Scientist: The target is LLM class flavin-dependent oxidoreductase from Corynebacterium, possibly one domain of it.
Target sequence: MHTPLSLIDFCTRYPGESVGKAIERSVTFAQEAEALGFSRIWYSEHHNMTRIISSAPAVLIAHVGAKTEKIRLGAGGVMLPNHAPYVIAEQFGMLAEMYPDRIDLGAVS
Starting minibinder: MRELVVLIIIDDKIIALPPGEMTLEEARDLAEEALKAAGLDDPEKYEIIIGDAKYPSEFRSAFQ

A model of the two together, with the target as the first chain:
């Protein structure tokens, strides 16, 4: 039996760390999770001003998608009242075209 | 090594296993062992989420 496992990644920058290093760590984390048979990664919003995912979740997911093969990638906890809904829909529509059957949008219930 | 936590979601309840430094492989094995011990063999009845335990408040916001 295959147990469906999800990973949640906040892509948090450590003190003194560049944005690029934080993104690189998220890519490595996703590749490791995929090799271990994880079904999905949720990238969650963080209310801290230094968090990467809150300003450009689709960009991060597009980058990770290009570096992985099968694992599903999604944005969890998207605060739709705090984002332009049309922009989110357009961005994730593009992601779904780039990565068929791999993109999730929504909250973990 | 990362500090990871395993969350088991059953209906609207969240059960967090003790966090600790572990690999993703160890966290996966821990999750599978916990499901077996609890007799949870139907994946429609639960969800398993593993994440970085460094910021526990962020886990709550991810689940609303």
């Amino acid at each position: 039996m295959h147990t469906p496992l999800s990973l949640i990644d906040f892509c948090t920058r450590y003190p003194g760390e560049s944005v690029g290093k934080a993104i690189e760590r998220s890519v490595t984390f996703a590749q490791e999770a995929e090799a271990l048979g994880f079904s999905r990664i949720w990238y969650s919003e963080h209310h801290n001003m230094t968090r990467i995912i809150s300003s450009a979740p689709a960009v991060l997911i597009a980058h990770v998608g290009a570096k992985t093969e099968k694992i599903r990638l999604g944005a969890g906890g998207v605060m739709l009242p705090n984002h332009a809904p049309y922009v989110i829909a357009e961005q994730f529509g593009m992601l779904a075209e780039m990565y068929p059957d791999r993109i999730d949008l929504g909250a973990v219930s | 090594m990362r500090e990871l936590v395993v969350l088991i979601i059953i209906d609207d309840k969240i059960i967090a296993l003790p966090p600790g430094e572990m690999t993703l492989e160890e966290a996966r094995d821990l999750a599978e062992e916990a499901l077996k011990a609890a007799g949870l063999d139907d994946p429609e009845k639960y969800e398993i989420i593993i994440g970085d335990a460094k910021y526990p408040s962020e886990f709550r916001s991810a689940f609303q």
Every structure here is computed, and so is every effect, judged by how a structure prediction model rates the interface before and after a mutation; nothing is measured.
Trial 1 pairs R28Q on the binder's first helix with I50L on its fourth strand. What do the old residues do, and what happens?

Colleague: R28 packs on target L5, and its side chain hydrogen-bonds to the backbone of L36. I50 pairs backbone to backbone with target S6 and I8 and packs on L7 and F38. The double mutant is expected to be a weaker binder, so the starting design remains the baseline. The model gives no reliable placement for either new side chain. Glutamine lacks arginine's charge, which may matter, but the two changes can't be separated.

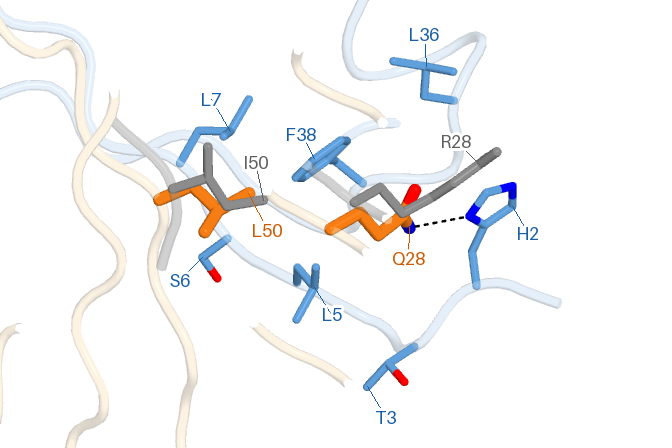
Close-up of I50L and R28Q, with old side chains gray, new ones orange and the target's residues, including L5, S6, L36 and F38, blue. These views use one predicted model apiece and draw its polar contacts as dashes; the text follows the consensus of the predictions, so the two can differ.

Scientist: Trial 2 is L24E, also on helix 1. What surrounds L24?

Colleague: A largely greasy patch of the target: L7, F29, A33, L36 and F38, plus E32. Predicted affinity is lower with glutamate, and the baseline stays. The new side chain's position is uncertain, but a negative charge probably sits badly among nonpolar residues and close to the target's own acidic E32.

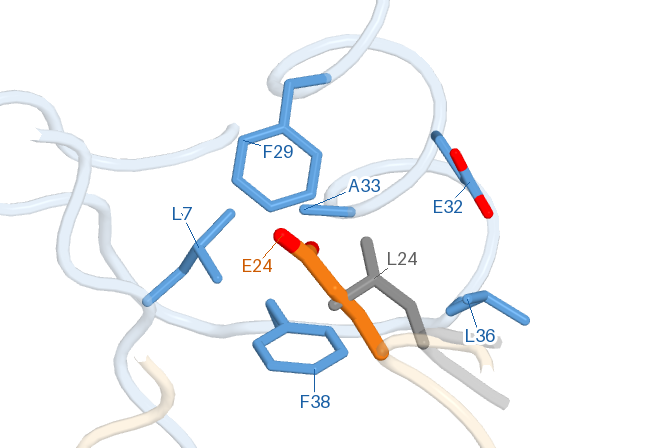
Close-up of L24E, laid onto the earlier design's pose, near target residues L7, F29, E32, A33, L36 and F38.

Scientist: Trial 3 combines G51K, at the end of strand 4, with E58I on helix 2.

Colleague: G51 only grazes target I8. E58 does more, packing on F10 and H46 and hydrogen-bonding to H46. Together the mutations are predicted to weaken binding, so neither is kept. No dependable contacts can be read for the new residues. Isoleucine can't make a side-chain hydrogen bond to H46, a plausible part of the loss, though G51K may contribute.

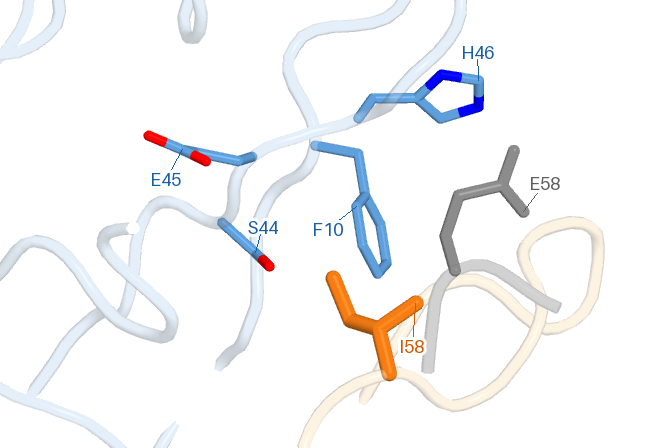
Close-up of E58I, laid onto the earlier design's pose, near target residues F10, S44, E45 and H46.

Scientist: Trial 4 is a single mutation, I48V, on strand 4.

Colleague: I48 packs on target L5, and its backbone hydrogen-bonds with the backbone of S6. With valine the modelled interface improves, and V48 joins the baseline. Both contacts persist, so they don't explain the gain. Perhaps the slightly smaller nonpolar side chain simply fits better.

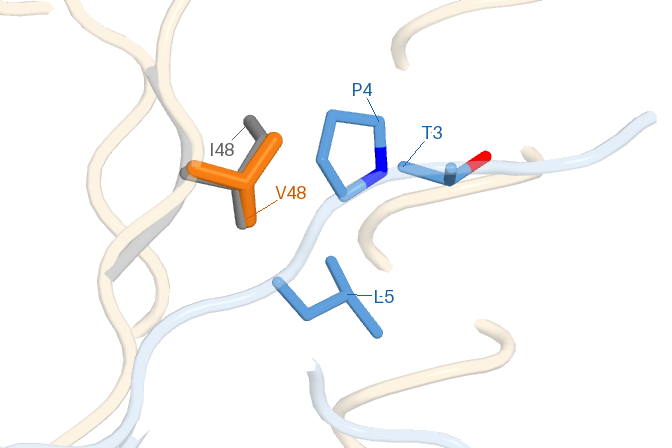
Close-up of I48V near target residues T3, P4 and L5.

Scientist: Trial 5 changes four binder residues: R28M and E32N on helix 1, V48M on strand 4 and F63Y on helix 2.

Colleague: In this baseline R28 touches target L5 and F38 and still hydrogen-bonds to the backbone of L36. The binder's E32 packs on T3, V48 on L5 with its backbone bonded to S6, and F63 on I8 and W42. Predicted affinity falls sharply, and the baseline is unchanged. The model can't place the new side chains with confidence, and with four changes at once, no single cause stands out.

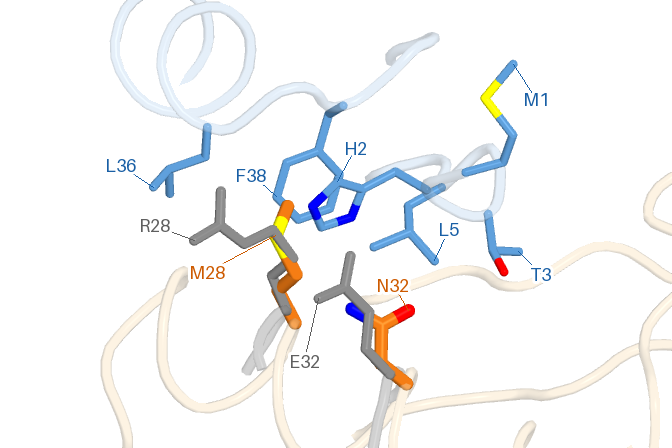
Close-up of R28M and E32N near target residues including T3, L5, L36 and F38.

Scientist: Trial 6 tests position 28 alone, with R28W.

Colleague: The arginine's contacts are those just described: L5, F38 and the backbone of L36. Tryptophan is expected to make a much weaker binder, and R28 stays. Its pose is unclear, but tryptophan is bulky and uncharged, so a poor fit at this spot is a reasonable guess.

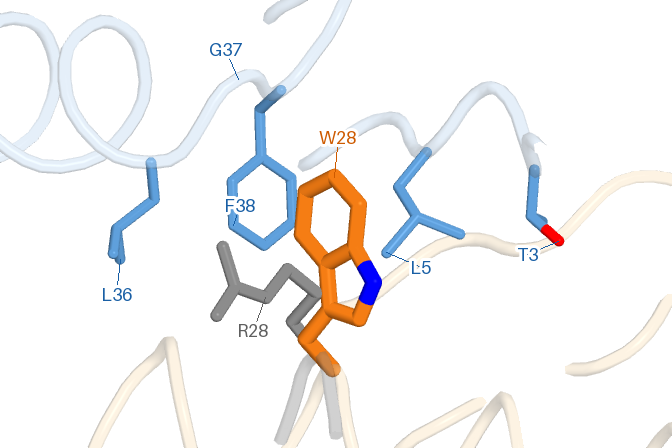
Close-up of R28W near target residues T3, L5, L36, G37 and F38.

Scientist: Trial 7 is E47Q on strand 4. Does E47 hold on to anything?

Colleague: Nothing steady in the current baseline, although in the starting design it forms a salt bridge with target R40. Predicted affinity is essentially unchanged, and E47 is retained. Q47 makes only a slight contact with R40. The negative charge seems to matter little here, consistent with the absence of a steady salt bridge.

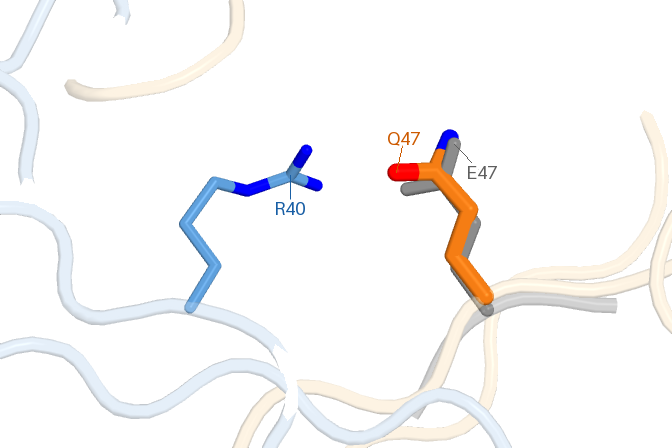
Close-up of E47Q near target residue R40.

Scientist: Trial 8 groups P43L in a loop, I49L on strand 4, E58S on helix 2 and Q64Y at the chain's end.

Colleague: P43 packs on target P4, I49 on I8 and E58 on H46, while Q64 has no steady partner. The modelled interface deteriorates badly, and all four mutations are dropped. None of the replacements has a trustworthy position. Serine is much shorter than glutamate and uncharged, so lost contact with H46 may contribute, but the group hides each share.

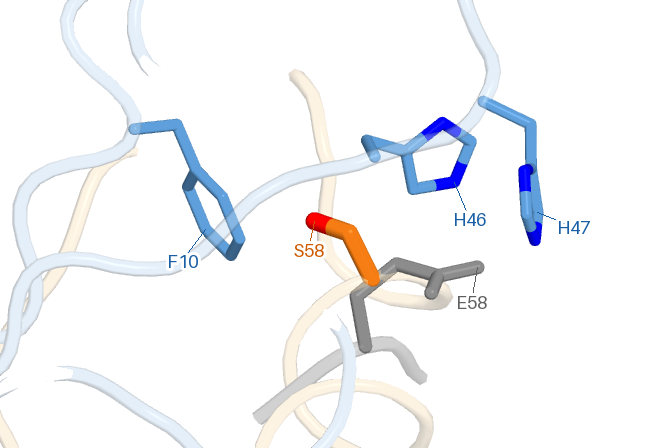
Close-up of E58S near target residues F10, H46 and H47.

Scientist: Trial 9 takes E25T and R28T on helix 1, with S61N and A62M on helix 2.

Colleague: E25 packs on target L36, and R28 has its usual contacts with L5, F38 and L36. S61 and A62 sit at the edge, with S61 brushing V78 and A62 lightly touching I8, S44, G77 and V78. The set is predicted to weaken binding, so the baseline holds. M62 does gain packing on I8, F10 and S44, but T25 only skims L36, and T28 keeps L5 while losing F38 and the hydrogen bond. The shorter threonines may give up more than the methionine adds.

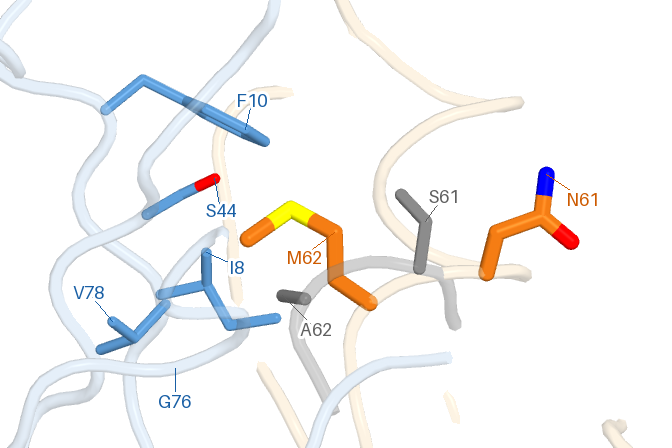
Close-up of A62M and S61N near target residues I8, F10, S44, G76 and V78.

Scientist: Trial 10 returns to position 28 with R28V, alongside E47Q and I49V on strand 4 and P56A at helix 2.

Colleague: R28 contacts L5, F38 and the backbone of L36, and I49 packs on target I8. E47 and P56 have no steady contacts. This combination is expected to be a stronger binder, and all four mutations enter the baseline. V28 still packs on L5 and F38 without the arginine's hydrogen bond, and V49 still packs on I8. A compact nonpolar residue plausibly suits position 28, but the gain belongs to the group.

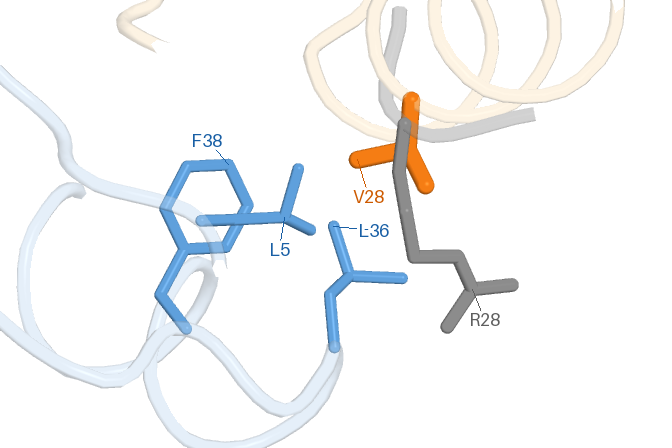
Close-up of R28V near target residues L5, L36 and F38.

Scientist: On that new baseline, trial 11 is S61R on helix 2.

Colleague: S61 has no steady target contact. Predicted binding strength barely moves, so serine stays. R61 does form a hydrogen bond with target H47, yet that adds no visible benefit. One new polar contact at the edge may be offset by other costs, which the contacts don't reveal.

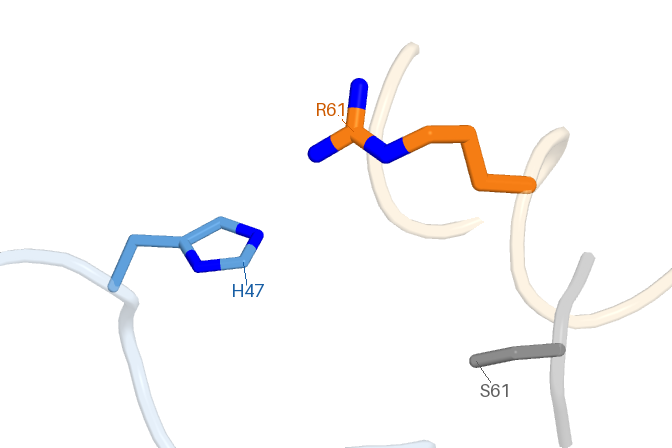
Close-up of S61R, with the old binder laid onto the new pose, near target residue H47.

Scientist: Trial 12 has L24I on helix 1, V49A on strand 4, and E58L and S61D on helix 2.

Colleague: L24 packs on target F29, E32, A33, L36 and F38, and V49 on I8. E58 packs on F10 and H46 and hydrogen-bonds to H46; S61 is free. The group is predicted to be a far weaker binder and is set aside. The new side chains have no reliable poses. Alanine offers less nonpolar surface than valine, and leucine can't replace glutamate's hydrogen bond, but the blame can't be divided.

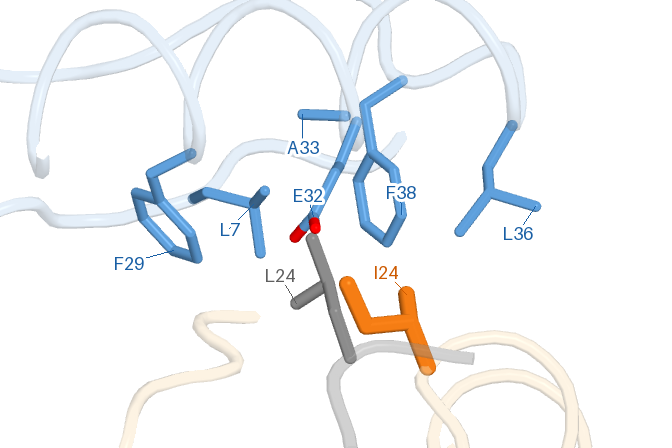
Close-up of L24I near target residues L7, F29, E32, A33, L36 and F38.

Scientist: Trial 13 is R2K, on the binder's first strand. Both residues are positively charged, so what is at stake?

Colleague: R2 packs on target F29 and forms a salt bridge with the target's E32. Despite the conserved charge, predicted affinity drops steeply, and R2 stays. K2 has no clear placement. Charge alone seems insufficient; arginine's larger head group may matter for meeting both neighbors.

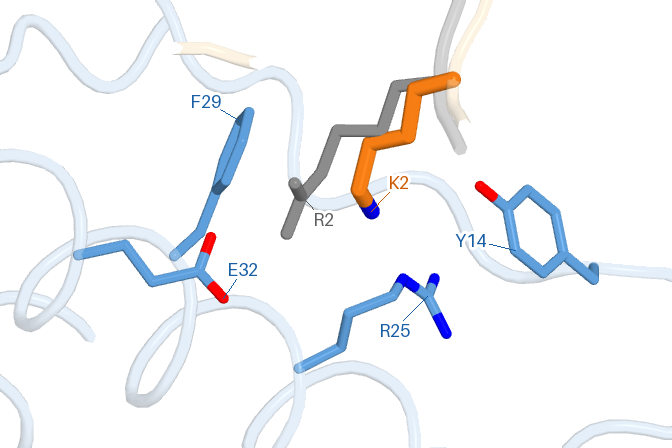
Close-up of R2K near target residues Y14, R25, F29 and E32.

Scientist: Trial 14 is F59I on helix 2, which removes an aromatic ring.

Colleague: F59 packs on target I8 and F10. Losing the ring is predicted to strengthen binding, and I59 becomes part of the baseline. It packs on the same two residues, while the binder's E32 gains a hydrogen bond to target T3. A smaller greasy side chain is apparently enough here.

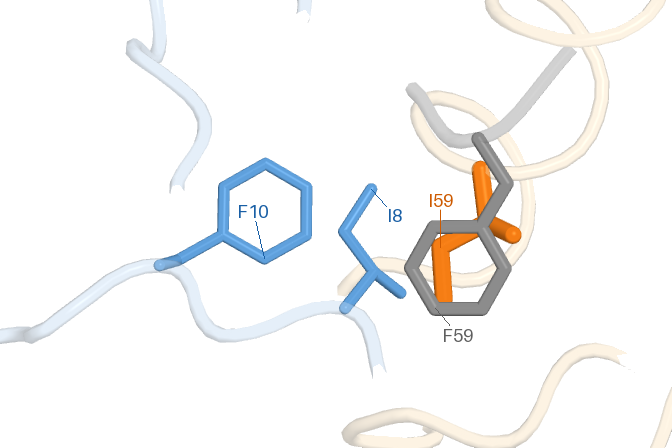
Close-up of F59I near target residues I8 and F10.

Scientist: Trial 15 is D12G, in a binder loop.

Colleague: D12 makes no steady contact with the target, and neither does G12. The computed effect is negligible, so D12 remains. That fits a residue away from the interface.

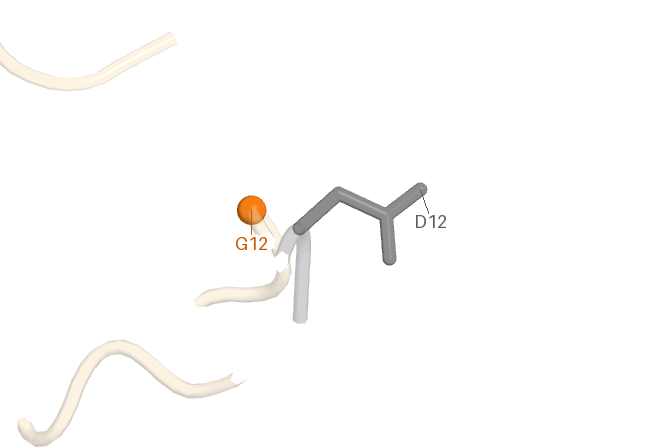
Close-up of D12G, with no target residue close enough to be drawn.

Scientist: Trial 16 puts a positive charge at position 24, with L24R.

Colleague: L24 still sits against F29, E32, A33, L36 and F38 of the target. Arginine is expected to bind much more weakly, and L24 is kept. Its pose can't be trusted, but a long, charged side chain is probably a poor match for this mostly nonpolar patch, even with acidic E32 nearby.

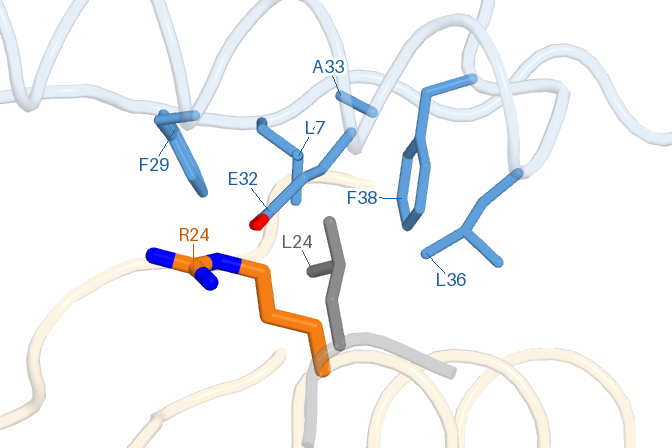
Close-up of L24R near target residues L7, F29, E32, A33, L36 and F38.

Scientist: Trial 17 pairs A16E on strand 2 with L35S on helix 1.

Colleague: A16 has no steady target contact, and L35 just reaches T3. The modelled interface improves, so both mutations are carried forward. E16 remains without a partner, and S35 touches T3 as lightly as before. Elsewhere V48 gains packing on T3 and a backbone hydrogen bond with P4, while the binder's E32 and Y55 lose hydrogen bonds to T3 and T12. Those shifts may favor the pair overall, but neither mutation can claim the gain.

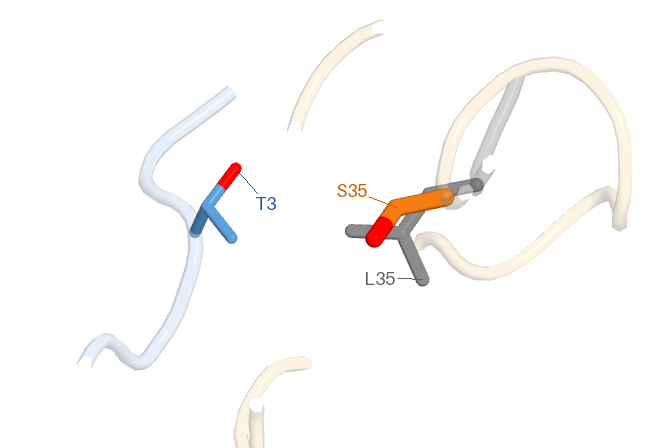
Close-up of L35S near target residue T3.

Scientist: Trial 18 combines V5I on strand 1, P43E in a loop, I50V on strand 4 and F63Y on helix 2.

Colleague: V5 has no steady target contact. P43 packs on P4, F63 on I8, and I50 on L7 and F38 with backbone bonds to S6 and I8. The four together are predicted to weaken binding, and the baseline stands. V50 keeps its predecessor's contacts, but E43 loses P4 and Y63 only lightly meets I8 and W42. Y46 moves from P4 to T3, gaining a hydrogen bond, and V48 loses T3. Reduced nonpolar packing is a likely factor, without isolating a culprit.

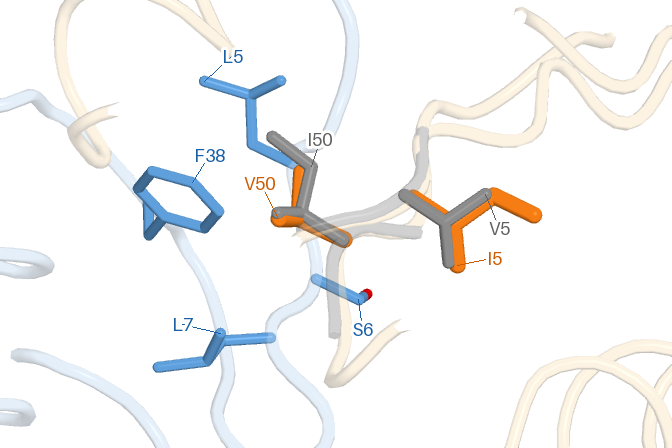
Close-up of I50V and V5I near target residues L5, S6, L7 and F38.

Scientist: Trial 19 is Y55H, in the loop before helix 2.

Colleague: Y55 packs on target F10. Histidine leaves predicted affinity about where it was, so Y55 stays. H55 keeps F10 and adds a hydrogen bond to T12; why that brings no gain isn't clear from the contacts.

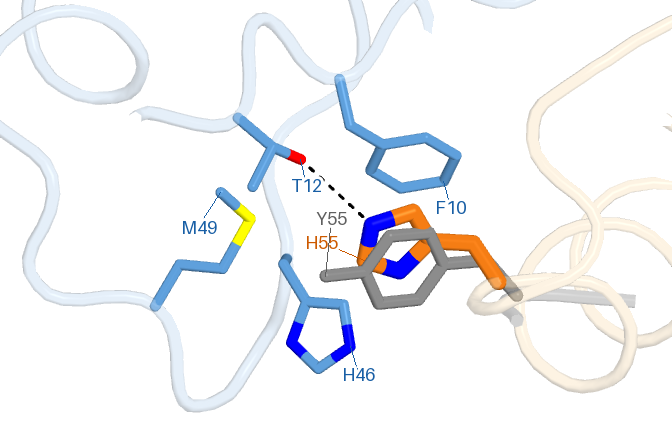
Close-up of Y55H near target residues F10, T12, H46 and M49.

Scientist: Which design is best overall, and how does it compare with the start?

Colleague: It is the baseline from trial 17, carrying A16E, R28V, L35S, E47Q, I48V, I49V, P56A and F59I. It is predicted to bind much more strongly than the starting design.
Final design: MRELVVLIIIDDKIIELPPGEMTLEEAVDLAEEASKAAGLDDPEKYQVVIGDAKYASEIRSAFQ

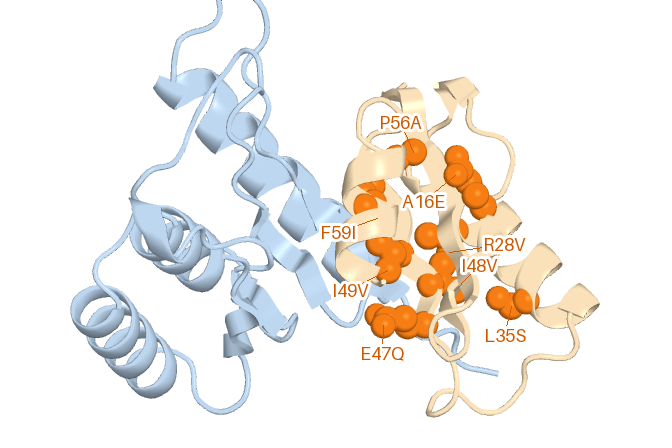
The whole final complex, with the target pale blue, the binder pale orange and the side chains that differ from the start shown as orange spheres.

Scientist: So what does this target want from a binder?

Colleague: The predictions favor a nonpolar core with a few well-placed polar contacts. At position 24, keep leucine against F29, A33, L36 and F38: either charge, tested alone, is unfavorable. Position 28 seems to want something compact and nonpolar. Valine belongs to a winning group, while tryptophan alone is very unfavorable.

On strand 4, valine at 48 helps by itself, and valine at 49 comes with a winning group. I50 joins backbone pairing to packing on L7 and F38; its replacements appear only in losing groups, so keeping it is the cautious choice. On helix 2, isoleucine at 59 is enough to cover I8 and F10.

Scientist: And the polar positions?

Colleague: Keep R2, which packs on F29 and pairs with the target's E32; even lysine is a poor substitute in the predictions. E58 is worth keeping for H46, though its replacements are never tested alone. The same caution applies to P43 against P4 and F63 against I8. Positions 12, 47, 55 and 61 each tolerate the single mutation tried there, so they offer little leverage. Above all, avoid charge at 24, bulk at 28 and any loss of the arginine at 2.